Designing a nanobody against an MmcQ/YjbR family protein

How do you grip a surface where charged and greasy side chains sit side by side? This site on an MmcQ/YjbR family DNA-binding protein from Bacteroidales spans a helix, a strand and nearby loops, mixing acidic groups with arginine, leucine and methionine. Covering the greasy parts risks stripping water from the charged ones.

The target: MNIEDVRYYALGLGDVTEDMFAENWLSFRVGGKWFLLVWLESPEPRVAVKLPPEVGLELRERYPGVQPAYHMNKSHWNDLYLERLGDGFIREQIARSYRLVSDSLPKRGNRENGKGRT

The starting nanobody: QVQLQESGGGLVQAGGSLRLSCAASGSTRRILDMGWYRQAPGKEREFVAGILGKTYTRYADSVKGRFTISRDNDTVYLQMNSLKPEDTAVYYCAASSGRRSSYDLRVDYWGQGTQVTVSS

Predicted structure:
């Protein structure tokens, strides 16, 4: 799975925007908040995703291709090394990050099932 | 709105070099990806090279090692070395914007094209 495959997958998750965070960082947002970051100058292709700290810890112990994020808060952000991990696993962690961030957004009255108040 | 203007096309002998330039103007703040496509007579427009941000480059297999894409702010360059008659085409500058809500990775803006002709 390369950076182009990651872009296609992330943009397909719904209500996702893509922008440059800095000169060489590609960022993906849901509700204006980051759920996926890509350092375009990485010597080895990698993406950063936001995971619950306990999930991140477990994955880092099981998978050499999962490491604490280089530039982000290391308790929630994890780097996924694209050449060390299977495509299905990478998609799963991106989807987890998307859901984690999406579920943390403030609810709007007409936007969803009406479970929350603004 | 973004406008793209190509320059640097022309006639060159096989084995020669050309450098294409494309300047973007207008609402350029949202441009993420810039690149080059080409279209020979009777053929479909095909990808040549792309640059995402400033440093992430991609090339069609047919041009790898011969062509180099680079970017300086809102201007993209294509250095074309070791040119072949098969490289003869209209070369189009292309740009894609950010803040998309679509799953389609499309070219959002096209230039007018610049002719490159490689003679034997």
């Amino acid at each position: 799975m390369n950076i182009e495959d990651v872009r296609y997958y992330a943009l397909g998750l719904g209500d996702v925007t893509e922008d440059m965070f800095a000169e060489n960082w590609l960022s993906f947002r849901v509700g204006g908040k980051w759920f996926l970051l890509v350092w375009l100058e990485s010597p080895e292709p990698r993406v950063a995703v936001k995971l619950p700290p306990e999930v991140g810890l477990e994955l880092r112990e099981r998978y050499p291709g999962v490491q604490p994020a280089y530039h982000m808060n290391k308790s929630h952000w994890n780097d996924l090394y694209l050449e060390r991990l299977g495509d299905g696993f990478i998609r799963e962690q991106i989807a987890r990050s998307y859901r984690l961030v999406s579920d943390s957004l403030p609810k709007r009255g007409n936007r969803e099932n009406g479970k929350g108040r603004t | 709105q973004v406008q793209l203007q190509e320059s640097g096309g022309g006639l060159v002998q096989a084995g020669g070099s050309l450098r294409l330039s494309c300047a973007a103007s207008g609402s350029t703040r949202r441009i993420l990806d810039m690149g080059w496509y080409r279209q020979a007579p009777g053929k479909e427009r095909e990808f040549v090279a792309g640059i995402l941000g400033k440093t992430y480059t991609r090339y069609a297999d047919s041009v790898k090692g011969r062509f180099t894409i680079s970017r300086d702010n809102d201007t993209v360059y294509l250095q074309m070395n070791s040119l072949k008659p098969e490289d003869t085409a209209v070369y189009y500058c292309a740009a894609s914007s950010g803040r998309r809500s679509s799953y389609d990775l499309r070219v959002d803006y096209w230039g007018q094209g610049t002719q490159v002709t490689v003679s034997s």

Numbering is sequential along each chain, with no antibody scheme, and CDR1, CDR2 and CDR3 are the nanobody's binding loops. Nothing here is measured in a lab: structures and outcomes alike are computed predictions. Each candidate carries substitutions in the nanobody and is compared with the incumbent, the best design so far.

1. What do Asp33→Ser in CDR1 and Thr55→Gly in CDR2 do together? Result: a predicted loss, so the starting design stays. Asp33 forms a salt bridge with the target's Arg7, despite lying near the like-charged Glu4, and Thr55 rests against the target's Glu41. Serine has no charge and glycine no side chain, so either could matter, but the candidate has no reliable pose to inspect.

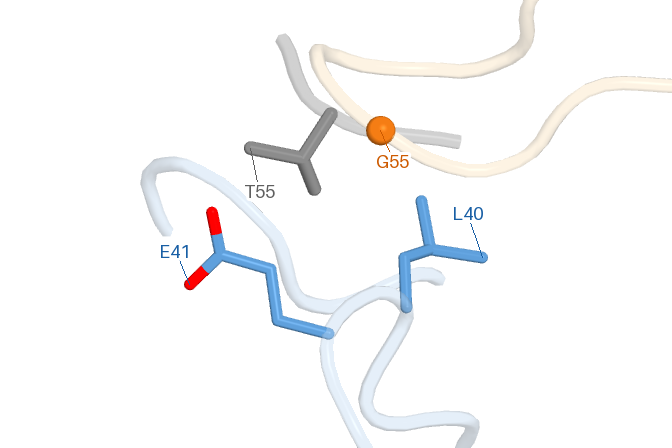
Thr55→Gly near Leu40 and Glu41, with the old side chain gray, the new orange and target residues blue, as in all the close-ups. These views use one predicted model apiece and draw its polar contacts as dashes; a bond that most other predictions lack is treated as absent in the text.

2. How does Leu32→Ala in CDR1 fare? Result: it comes out far behind in the prediction and is dropped. Leu32 lies across Glu18, Asp19 and Met20 of the target's strand. With alanine, the model cannot place the nanobody with confidence, probably because a methyl group covers too little of that surface.

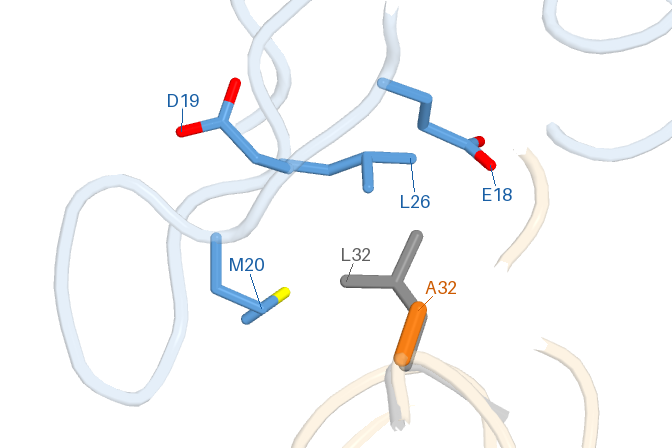
Leu32→Ala, laid onto the earlier design's pose, beside the target's Glu18, Asp19, Met20 and Leu26.

3. What about Tyr56→Glu in CDR2 with Arg99→Met in CDR3? Result: the pair is predicted to bind far worse and is discarded. Tyr56 covers the target's Ile3 and Leu40, while Arg99 makes a backbone hydrogen bond with its Glu18. No dependable pose remains. A carboxylate is a poor match for hydrocarbon, though the methionine may share the blame.

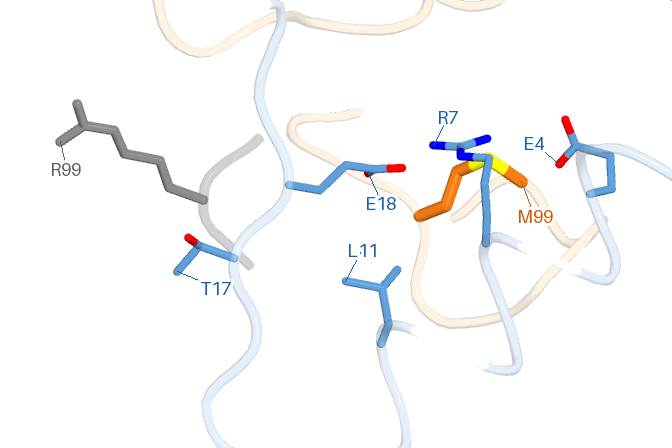
Arg99→Met, laid onto the earlier design's pose, with the target's Glu4, Arg7, Leu11, Thr17 and Glu18.

4. What happens with Ser97→Leu and Asp104→Val, both in CDR3? Result: a predicted gain, making this the incumbent. Neither old residue has a lasting contact with the target, nor does Leu97, and Val104 only grazes the target's Tyr8. The contacts explain little, although shedding an acid near an acid-rich site might help.

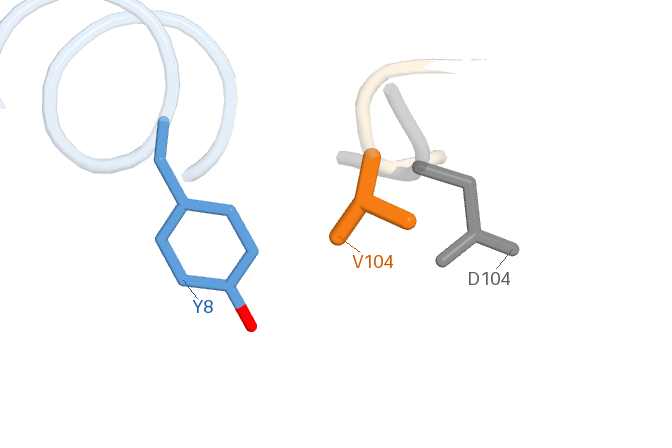
Asp104→Val beside the target's Tyr8.

5. What does Thr55→Val do in CDR2? Result: it comes out ahead in the prediction and is kept. In the incumbent, Thr55 touches and hydrogen-bonds to the target's Asn24 and Glu41. Valine, similar in shape but with a methyl replacing the hydroxyl, gives up those bonds, still touches both residues and reaches Leu40. The nanobody's Lys54 and Tyr56 lose contact with Glu23 and Leu40, respectively. Compact nonpolar packing seems to be worth more here than the hydroxyl.

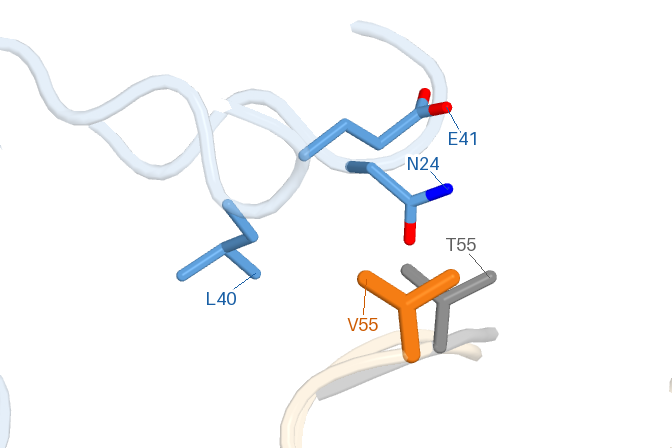
Thr55→Val among the target's Asn24, Leu40 and Glu41.

6. How do Gly98→Leu and Arg99→Phe in CDR3 compare with the incumbent? Result: a large predicted loss, and neither is kept. Both original residues brush the target's Glu18, and their replacements leave no trustworthy pose. The pair removes a flexible backbone and a positive charge beside an acidic strand, and the two effects cannot be separated.

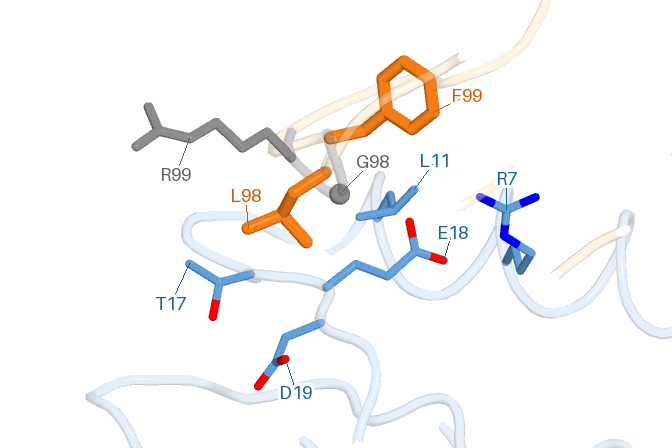
Gly98→Leu and Arg99→Phe with the target's Arg7, Leu11, Thr17, Glu18 and Asp19.

7. What comes of Gly98→Ser, Ser101→Thr and Tyr103→Arg, all in CDR3? Result: the trio is predicted to impair binding severely, so the incumbent stands. Gly98 skims the target's Glu18 and Ser101 its Leu11, while Tyr103 has no stable partner. The new pose is uncertain, and such light contacts do not explain so large an effect.

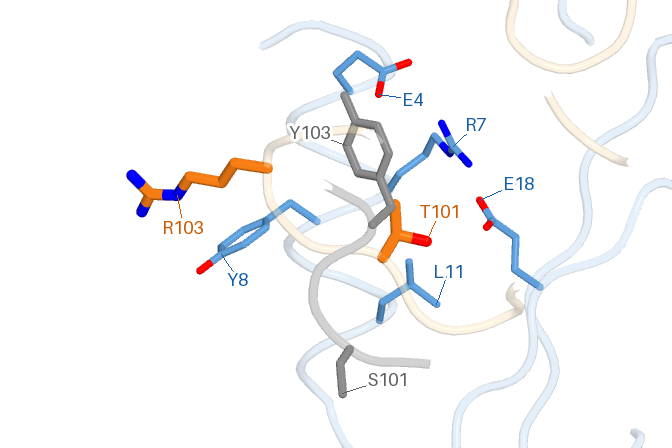
Ser101→Thr and Tyr103→Arg, laid onto the earlier design's pose, with the target's Glu4, Arg7, Tyr8, Leu11 and Glu18.

8. And Gly98→Leu with Ser101→Asn in CDR3? Result: this candidate is predicted to bind worse and is set aside. Leu98 now presses against the target's Glu18 and Asp19, and Asn101 meets Asp15 and hydrogen-bonds to the backbone of Val16. Lys54 gains a salt bridge to the target's Glu23, and Arg99 gains contacts with Leu11 and Glu18. However, Leu32 loses Glu18 and Asp19, and the Asp33 salt bridge to Arg7 breaks. The new contacts apparently come at the expense of more valuable ones in CDR1.

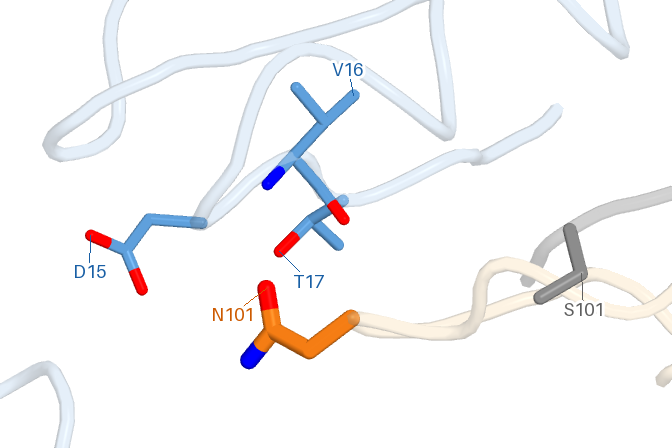
Ser101→Asn near the target's Asp15, Val16 and Thr17, with the old binder laid onto the new pose.

9. What does Gly98→Ser do alone? Result: it falls far behind in the prediction and is rejected. The faint contact with the target's Glu18 gives way to an unresolved pose, so this substitution could by itself account for candidate 7. Bulk is an incomplete explanation, since the larger leucine retains a pose in candidate 8. CDR3 may need a backbone shape that glycine adopts most easily.

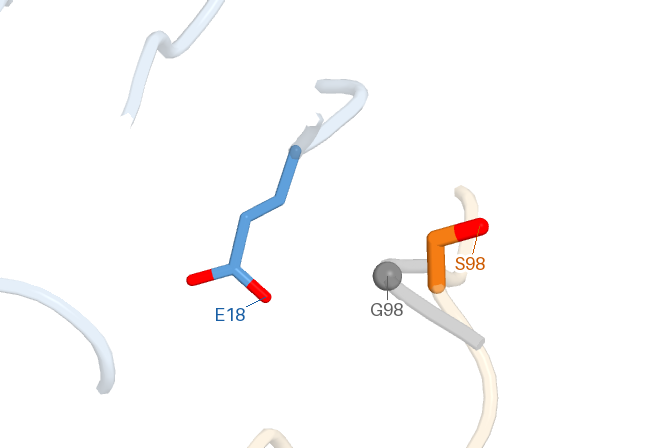
Gly98→Ser beside the target's Glu18.

10. How about Leu32→Ile in CDR1 with Tyr56→Arg in CDR2? Result: a predicted loss, leaving the incumbent in place. Leu32 reaches the target's Glu18, Asp19, Met20 and Leu26, whereas isoleucine, which branches closer to the backbone, keeps only Glu18 and Met20. Arg56 trades the tyrosine's packing against Ile3 and Glu4 for a hydrogen bond to the target's Leu40 backbone. Asp33 again loses its salt bridge, and new CDR3 contacts with the target's Tyr8, Leu11 and Glu18 evidently do not compensate.

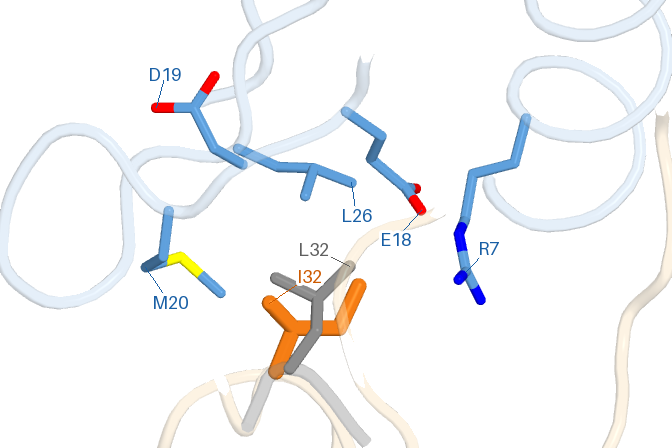
Leu32→Ile with the target's Arg7, Glu18, Asp19, Met20 and Leu26.

11. What follows from Gly53→Ala and Val55→Phe in CDR2, plus Tyr103→Asp in CDR3? Result: they are predicted to bind much worse and go no further. The nanobody shifts. Position 53 moves from the target's Met20 and Asn24 to Arg7, and Phe55 keeps Leu40 and Glu41 but loses Asn24. The nanobody's Leu52 slides off Arg7 and Leu40 onto Glu4, and Leu32 loses Asp19. Position 103 stays out of steady contact, so crowding in CDR2 is a plausible, unproven cause.

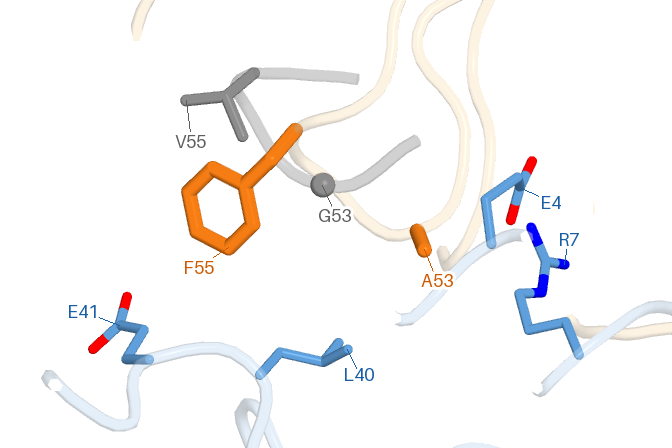
Gly53→Ala and Val55→Phe with the target's Glu4, Arg7, Leu40 and Glu41, the old binder laid onto the new pose.

12. What is the effect of Lys54→Thr and Arg58→Tyr in CDR2 with Ser96→Ala in CDR3? Result: the combination is predicted to improve binding and becomes the incumbent. Thr54 keeps the lysine's backbone hydrogen bond to the target's Asn24 and adds a side-chain one. Arg58 pairs with the target's Glu4 but also sits near the positive Arg7; neutral tyrosine lightly touches both, giving up attraction and repulsion together. Position 96 remains without a steady partner, while Tyr103 settles against the target's Tyr8 and Leu11. No single substitution can take the credit.

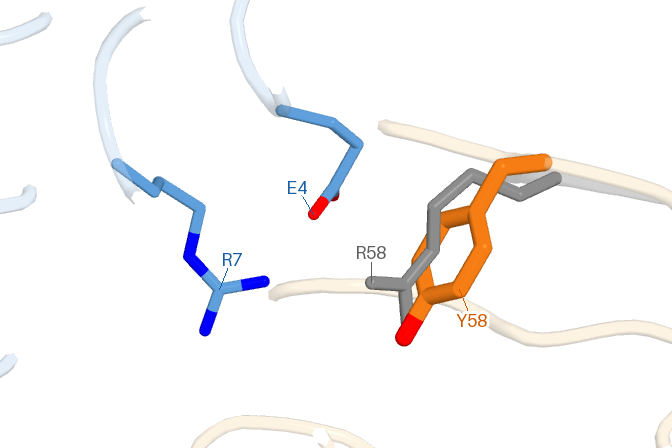
Arg58→Tyr beside the target's Glu4 and Arg7.

13. How does Gly98→Ser fare in this incumbent? Result: again a large predicted loss, and glycine stays. Its slight contact with the target's Glu18 is once more replaced by a pose too uncertain to read. The repeat suggests that the preference belongs to the loop itself.

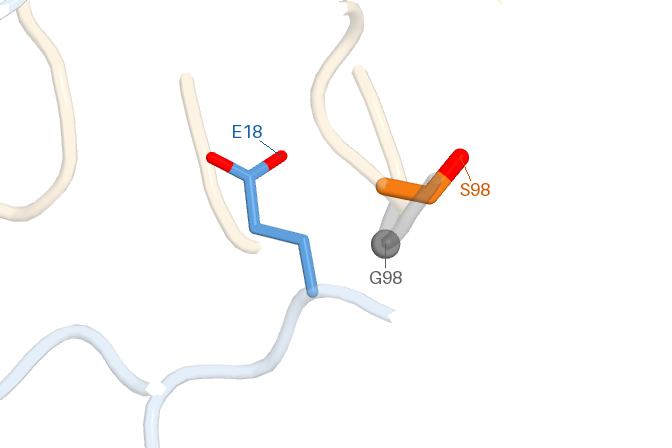
Gly98→Ser, laid onto the earlier design's pose, beside the target's Glu18.

14. What does Ser102→Gly do in CDR3? Result: it comes out ahead in the prediction and takes over as incumbent. Serine just reaches the target's Leu11, and glycine makes no lasting contact, but its neighbors rearrange. Arg99 gains a backbone hydrogen bond to the target's Glu18, and Ser101 bonds to the Leu11 backbone and nestles against Gly14, while Tyr103 releases Tyr8 and Leu11. Added flexibility probably lets the loop fit the target's backbone better.

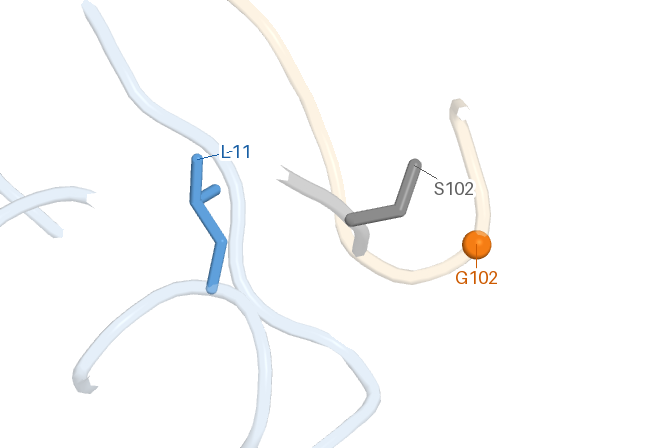
Ser102→Gly beside the target's Leu11.

15. What about Thr54→Tyr in CDR2? Result: it is predicted to impair binding, so threonine stays. Tyrosine leans on the target's Glu23 and Asn24 and keeps the backbone hydrogen bond to Asn24, but loses the side-chain one. Arg99 also loses a bond to the target's Glu18, while Tyr56 and Val104 pick up Glu4 and Tyr8. A short, well-placed hydroxyl appears more useful than the extra packing.

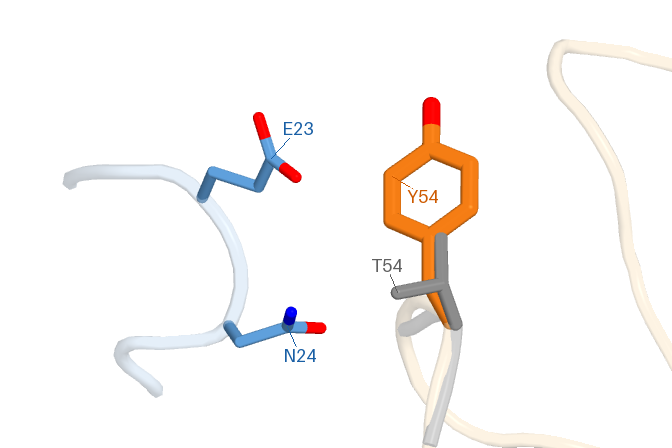
Thr54→Tyr beside the target's Glu23 and Asn24.

16. How does Gly53→Asn in CDR2 fare? Result: a large predicted loss, and the incumbent holds. Glycine sits in light contact with the target's Met20, Asn24 and Leu40. Asparagine packs against Met20 and hydrogen-bonds to Asn24, but Thr54 loses its backbone bond to that same residue. Together with candidate 11, this suggests a tight spot where a side chain disturbs the loop.

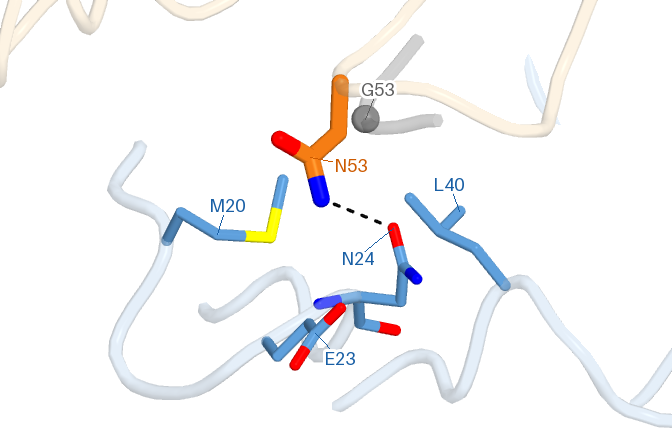
Gly53→Asn among the target's Met20, Glu23, Asn24 and Leu40.

The best design overall is candidate 14, which has a confidently modelled interface and is predicted to bind far better than the start. It carries Lys54→Thr, Thr55→Val, Arg58→Tyr, Ser96→Ala, Ser97→Leu, Ser102→Gly and Asp104→Val.

Its sequence: QVQLQESGGGLVQAGGSLRLSCAASGSTRRILDMGWYRQAPGKEREFVAGILGTVYTYYADSVKGRFTISRDNDTVYLQMNSLKPEDTAVYYCAAALGRRSGYVLRVDYWGQGTQVTVSS

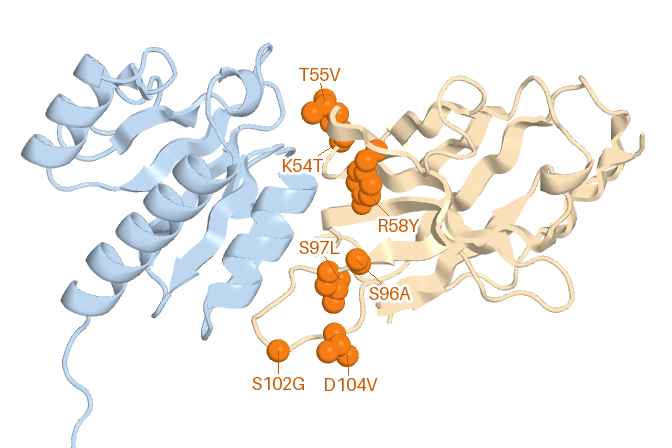
The whole final complex, with the target pale blue, the nanobody pale orange and side chains that differ from the start as orange spheres.

So what does this target want? In CDR1, the predictions favor leucine at 32, spanning the target's Glu18 to Met20, and retain Asp33 opposite Arg7. In CDR2, they favor a short hydrogen-bonding side chain at 54 for the target's Asn24 and a compact nonpolar one at 55 for Leu40 and Glu41. Leu52 covers the target's Arg7 and Leu40, while tyrosines at 56 and 58 cover Ile3 and Glu4, though none of these is tested alone.

In CDR3, the favored design relies largely on backbone hydrogen bonds. Arg99 bonds to the target's Glu18 despite lying near the like-charged Arg7, Arg100 rests on Thr17, and Ser101 bonds to the backbone of Leu11, Gly14, Asp15 and Val16, apparently helped by glycine at 102.

The predictions argue against replacing the glycines at 53 and 98, shrinking Leu32 or putting a bulky ring at 54. More tentatively, they disfavor a ring at 55, a charge at 56, and new contacts that cost CDR1 its hold on the target's strand and Arg7.